# Mutating a nanobody against a cyanobacterial DUF5666 domain-containing protein

Target sequence: MRLNPTRFLFLGVVILASIPAFAQNQGNSFSGRVQRVWEDGFRLNTSGRSITVDTYDICGDNTTRHISAGDQVTVIGEFDGGEFDASSVTKANGTNVCQ

Starting nanobody (VHH): QVQLQESGGGLVQAGGSLRLSCAASGSVTSKNVMGWYRQAPGKQREFVAISNAQNAYYAGSVKGRFTISRDNAKNTVYLQMNSLEPEDTAVYYCNVLTASGDYWGQGTQVTVSA

Computed backbone of the complex, before any changes:
Amino acid sequence: MRLNPTRFLFLGVVILASIPAFAQNQGNSFSGRVQRVWEDGFRLNTSGRSITVDTYDICGDNTTRHISAGDQVTVIGEFDGGEFDASSVTKANGTNVCQ
Amino acid sequence: QVQLQESGGGLVQAGGSLRLSCAASGSVTSKNVMGWYRQAPGKQREFVAISNAQNAYYAGSVKGRFTISRDNAKNTVYLQMNSLEPEDTAVYYCNVLTASGDYWGQGTQVTVSA
Repeated sequence: MRLNPTRFLFLGVVILASIPAFAQNQGNSFSGRVQRVWEDGFRLNTSGRSITVDTYDICGDNTTRHISAGDQVTVIGEFDGGEFDASSVTKANGTNVCQ
Repeated sequence: QVQLQESGGGLVQAGGSLRLSCAASGSVTSKNVMGWYRQAPGKQREFVAISNAQNAYYAGSVKGRFTISRDNAKNTVYLQMNSLEPEDTAVYYCNVLTASGDYWGQGTQVTVSA
């Protein structure tokens, strides 16, 4: 049910209130324990499933220099082709991996 | 150990606003990743928003309507929820990632009526 500007949105007001564009990023997120690491990715055991994380965009082929099996991480990204393409990986101590 | 206590849930009409709070105690610092997830009846828990040391990230369905923020002096994370829709009805859970793993709050119910 779309109603005009009454409750949902006055274009000018809501746009002004909702979006400082650079302050909000979009993505999906998973947290868990790193199981196996290779040069451009790792397997992440998250609650209820394991996913393959592609880290090439942030680490190139150097993922093993920054992430080890057993690390607790949060990944941000989007699925593409069955792998989770990471745009951010953060360790539990707040360190951003490869950034 | 880490303990998380959520508050601020309730009933609200569509178009309304709520602010959730999650106070963390125990071995938590301002550097730990904290965030919000939600679970509607019959659905899997889904990501809503997280804050790391430098940035905030949002699910597409809430971006532009919800804002996560932190008060590091109180180890408290907030979720300002504006322009609420019935589809936002869920139990909202706070989460913190630590070196020993994830910790979760007990959840706070948000119900948005049409």

Residues are numbered sequentially along each chain, not by an antibody scheme. All structures and outcomes here are model predictions, not experimental results.

The site comprised target strands carrying S29, Q72 to I76 and T90, with loops around N25 and A92 to G94. The nanobody's CDR1 lay by T90 and the A92 loop, CDR2 by N25, I76 and T90, CDR3 by Q72, V73 and A92, and framework F47 by S29. Each candidate was compared with its parent, the best design up to that point.

## Candidate 1: G101->Y

G101, in CDR3, only grazed target Q72. With G101->Y, the modelled complex seemed more loosely bound. No reliable docking emerged, so the cause is uncertain, though an aromatic ring may have been too bulky here.

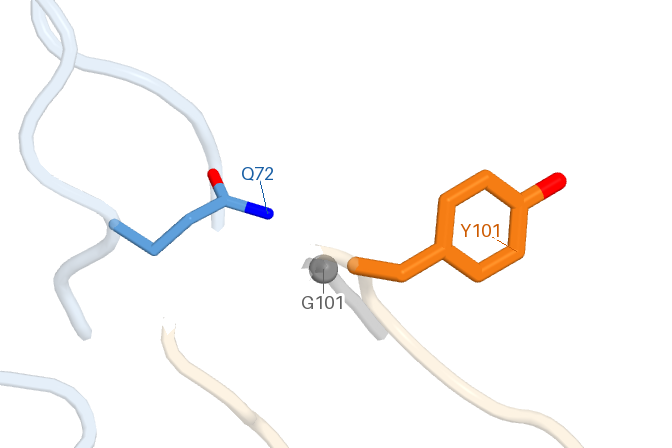
G101->Y near target Q72, with the old side chain gray, the new one orange and target residues blue. Only one of the repeated predictions is pictured each time, with dashes for its possible hydrogen bonds; the text goes by what most predictions agree on, which may be fewer bonds.

## Candidate 2: A99->P

A99, also in CDR3, brushed target Q72 and A92. A99->P was predicted to make the nanobody bind worse, and its placement became uncertain. Proline restricts the backbone and removes an amide hydrogen, which this loop may not have tolerated.

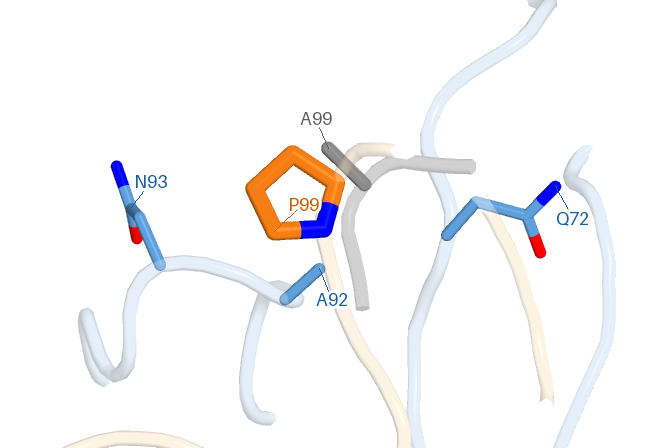
A99->P with target Q72, A92 and N93.

## Candidate 3: G101->N

Here the glycine beside target Q72 became a modest, polar asparagine. The variant looked like a worse binder than the parent in the prediction, and it found no dependable pose. Since tyrosine also lost, the loop may have needed glycine's flexibility or its lack of a side chain.

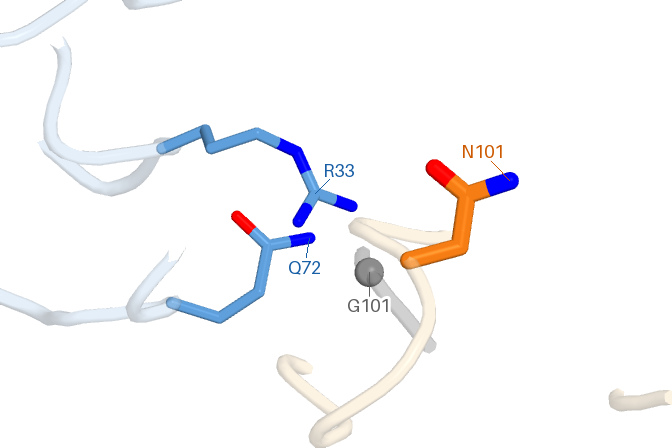
G101->N with target R33 and Q72.

## Candidate 4: N95->H and A99->D

In CDR3, N95 had no lasting target contact, while A99 lightly touched target Q72 and A92. Once both mutations were made, the predicted interaction was strengthened, and this became the parent.

The pose shifted. H95 grazed target S31, and D99 brushed target R33 as well as Q72 and A92. An acid near that arginine may have helped, but the contacts were faint and neither mutation can take the credit alone.

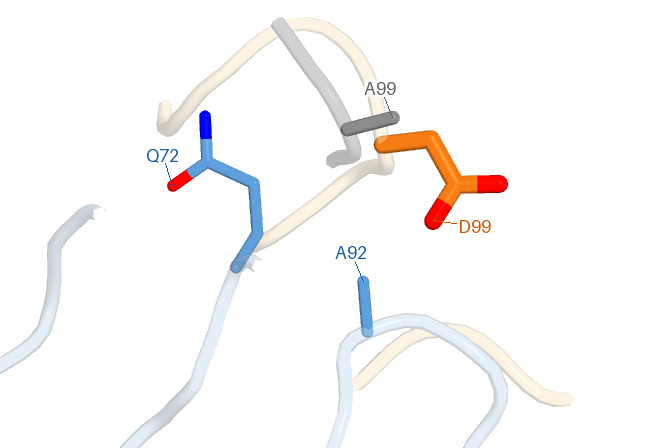
A99->D with target Q72 and A92, the old binder laid onto the new pose.

## Candidate 5: I50->H and N52->K

In CDR2, I50 rested against target I76, while N52 lay on target T90 and hydrogen-bonded to it and to target N96. The doubly mutated form was predicted to grip far less tightly, and could not be placed with confidence. Either disturbing a hydrophobic contact or replacing a short amide with a long cation could have been responsible.

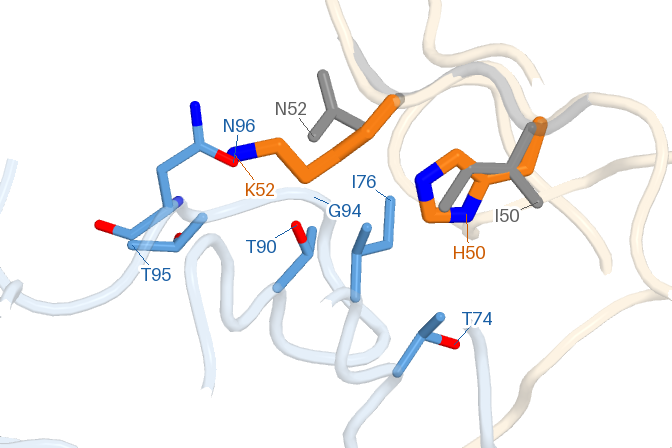
I50->H and N52->K, laid onto the parent's pose, with target T74, I76, T90 and N96.

## Candidate 6: I50->E

This time the isoleucine against target I76 was changed alone. With I50->E, the computed complex seemed far more loosely bound, and no clear binding arrangement emerged. Burying a carboxylate beside a hydrophobic side chain is costly, so a nonpolar residue probably suited position 50.

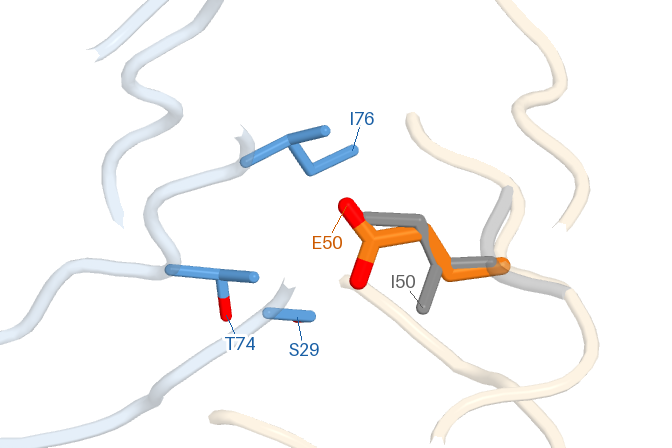
I50->E, laid onto the parent's pose, with target S29, T74 and I76.

## Candidate 7: N32->Q and L97->E

N32, in CDR1, hydrogen-bonded to the backbone of target A92. L97, in CDR3, nestled among target Q72, V73, T74 and A92. Together the mutations were predicted to make binding far worse, leaving no trustworthy pose. A charge at the enclosed position 97 is a plausible cause, but the longer amide at 32 could also have contributed.

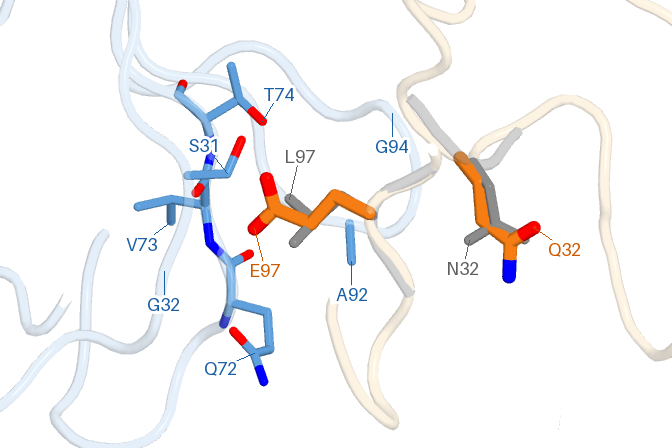
N32->Q and L97->E, laid onto the parent's pose, with target Q72, V73, T74 and A92.

## Candidate 8: D99->R

D99 made only glancing contact with target R33, Q72 and A92. The D99->R variant looked like a worse binder than the parent in the model.

The pose moved, with R99 lying against target A92 and the nanobody's A56, Y57 and Y58 gaining contacts at target Q24 and N25. These gains did not compensate, perhaps because a positive charge was unwelcome near target R33.

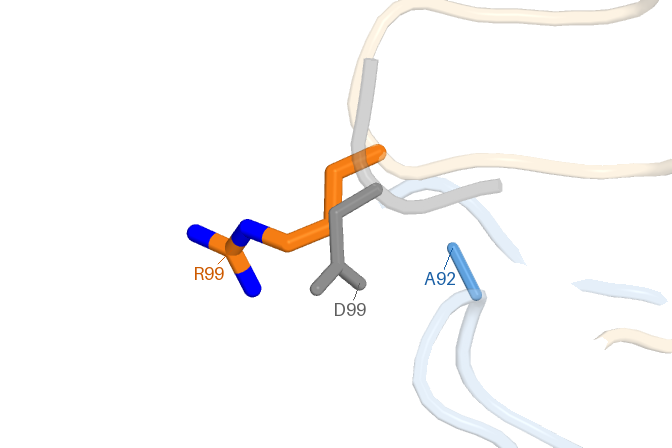
D99->R with target A92, the old binder laid onto the new pose.

## Candidate 9: A53->V

A53, in CDR2, had no persistent contact with the target. Once A53->V was made, the predicted interaction stayed about as in the parent, which was retained. V53 met target G94 and formed a backbone-to-backbone hydrogen bond with it, but this apparently added little.

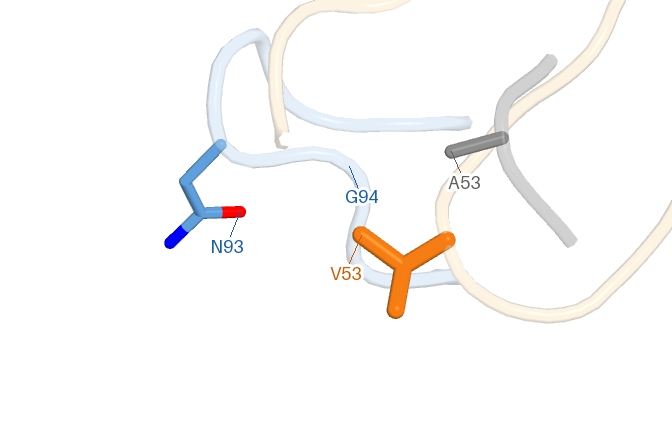
A53->V with target N93 and G94.

## Candidate 10: K31->N

K31, in CDR1, leaned on target N93 and shared a backbone hydrogen bond with target G94. The K31->N form was expected to grip about as tightly, and was not adopted. N31 kept both contacts, suggesting that neither needed lysine's charge or length.

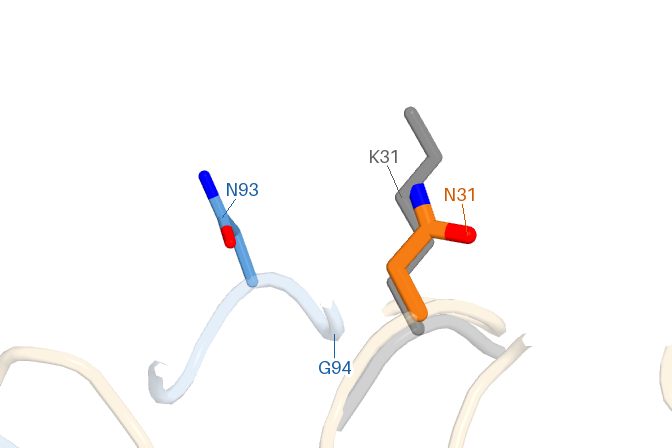
K31->N with target N93 and G94.

## Candidate 11: N32->S

N32 still hydrogen-bonded to the backbone of target A92. With N32->S, the modelled complex seemed about as tightly bound, and the parent stayed. The shorter serine merely grazed A92, so that hydrogen bond was probably dispensable in this design.

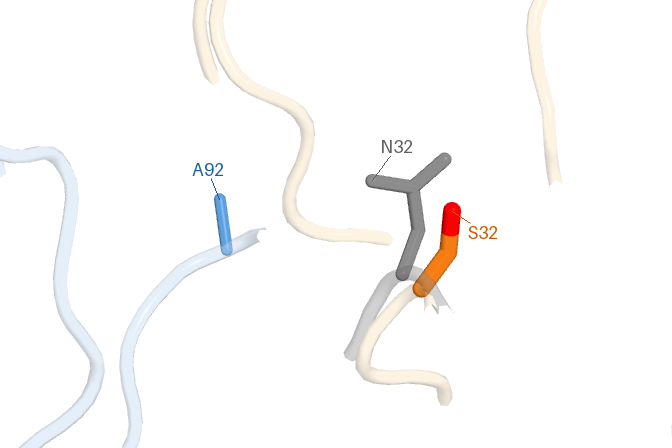
N32->S with target A92.

## Candidate 12: L97->N

The leucine among target Q72, V73, T74 and A92 became an amide of similar size. L97->N was predicted to make the nanobody bind far better, and the variant became the parent.

N97 lay against target S31 and hydrogen-bonded to target Q72. The pose shifted, bringing the nanobody's Y57 against target N25 and letting the backbones of A56 and Y58 hydrogen-bond to that residue. A neutral amide probably matched the polar surroundings better than leucine had. The CDR2 contacts may have helped, although similar ones had not rescued D99->R.

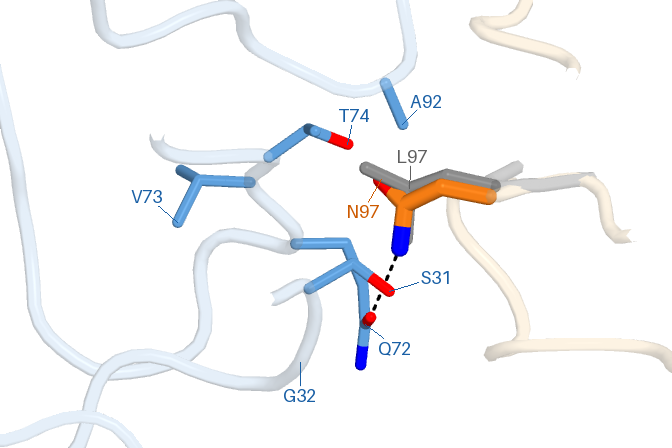
L97->N with target S31, Q72, V73, T74 and A92, the old binder laid onto the new pose.

## Candidate 13: K31->L and N52->Q

K31 rested on target N93, and N52 hydrogen-bonded to target T90. The double variant looked like a far worse binder than the parent in the prediction.

L31 made no steady contact, whereas Q52 lay on target T90 and hydrogen-bonded to it and to target S88. The nanobody's N32 and A56 gained contacts, but V33 lost target T90, I50 lost target I76 and Q54 lost its bond to target N96. The longer glutamine may have displaced its neighbours, though the two mutations' effects cannot be separated.

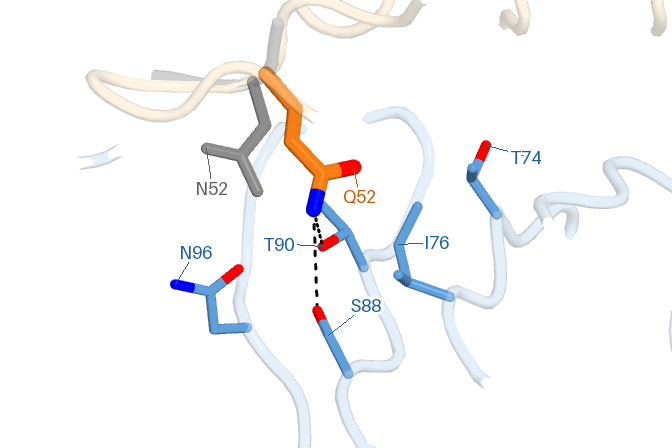
N52->Q with target T74, I76, S88, T90 and N96.

## Candidate 14: V33->P

V33, in CDR1, sat against target T74 and T90. Once V33->P was made, the computed interaction was strengthened, giving a new parent.

P33 rested on target T74 and A92. Meanwhile the nanobody's K31 left target N93, I50 left target I76, and H95 lost a hydrogen bond to target S31. The contacts alone do not explain the gain, but proline may have stiffened CDR1 in a favorable shape.

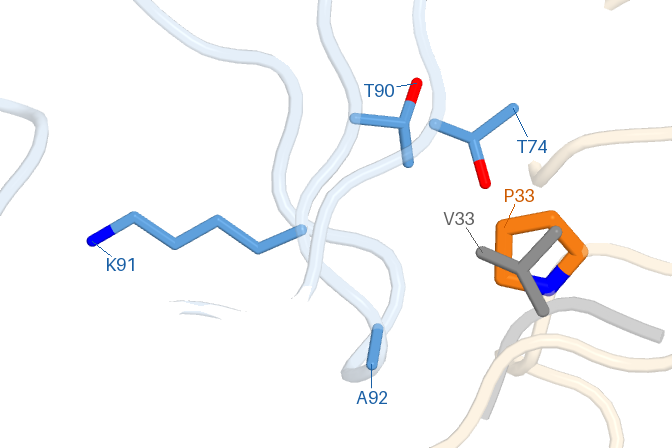
V33->P with target T74, T90, K91 and A92.

## Candidate 15: N97->T

N97 now touched target S31 and hydrogen-bonded to target Q72 and T74. The N97->T form was predicted to grip far less tightly.

T97 hydrogen-bonded to target S31 and T74 and met target A92, but the bond to Q72 was gone. Polarity alone was apparently insufficient: the shorter, branched threonine probably lacked the amide's reach and geometry.

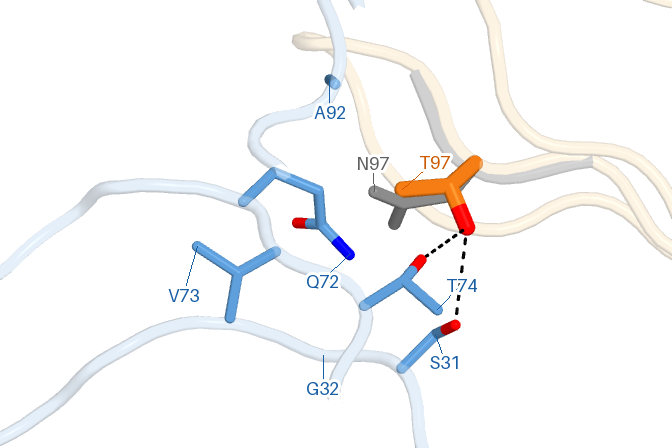
N97->T with target S31, Q72, T74 and A92.

## Candidate 16: A53->V

In this parent, A53 just brushed target G94. With A53->V, the modelled complex seemed about as tightly bound, so alanine stayed.

V53 held no steady contact. The nanobody's H95 and D102 gained hydrogen bonds to target S31, while F66 lost its backbone bond to target Q24. As before, position 53 seemed indifferent to the extra bulk.

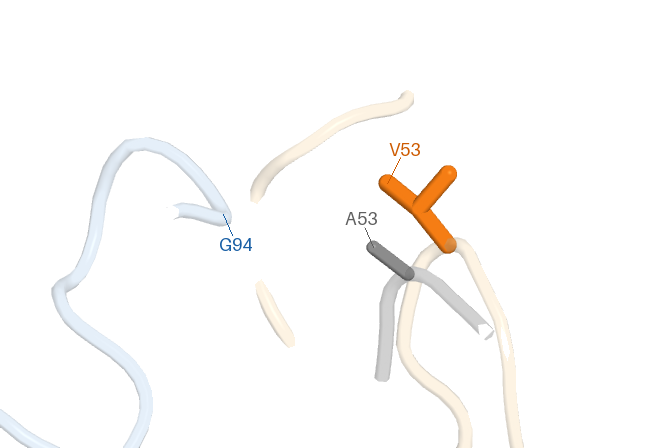
A53->V with target G94.

## The resulting design

Candidate 14 was the best overall, carrying V33->P, N95->H, L97->N and A99->D. It was predicted to bind far better than the starting nanobody, with a confidently modelled interface.

Final sequence: QVQLQESGGGLVQAGGSLRLSCAASGSVTSKNPMGWYRQAPGKQREFVAISNAQNAYYAGSVKGRFTISRDNAKNTVYLQMNSLEPEDTAVYYCHVNTDSGDYWGQGTQVTVSA

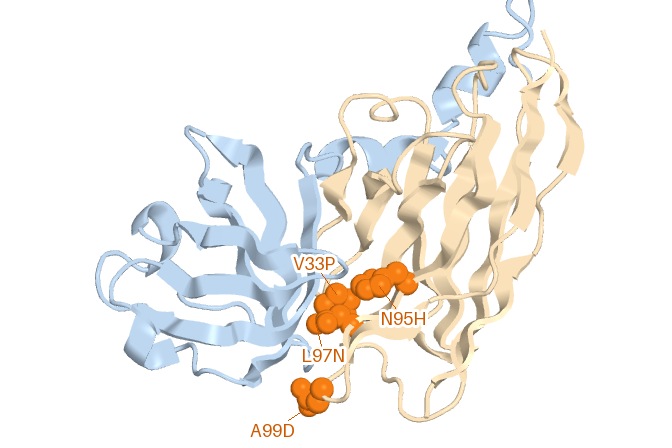
The final complex, with the target pale blue, the binder pale orange and side chains that differ from the start as orange spheres.

## What this target wants from a binder

Above all, the predictions favored a short, neutral amide at binder position 97, lying against target S31 and hydrogen-bonding to target Q72 and T74. Leucine and threonine did far worse. Proline was favored at binder position 33, against target T74 and A92.

The rest of the modelled interface was not tested residue by residue. Binder N52 bonded to target T90, Y57 covered target N25 and I76, and the backbones of A56 and Y58 bonded to target N25. Framework F47 lay on target G27 to S29, while K63, G64 and F66 met target Q24.

The predictions also favored keeping binder G101, a nonpolar residue at 50, and H95 with D99 as a pair. They argued against glutamate at 50, proline or arginine at 99, and tyrosine or asparagine at 101. Longer side chains at 52 and glutamate at 97 are suspect, although they were only tried alongside other mutations. Binder positions 31, 32 and 53 tolerated modest changes without predicted gain.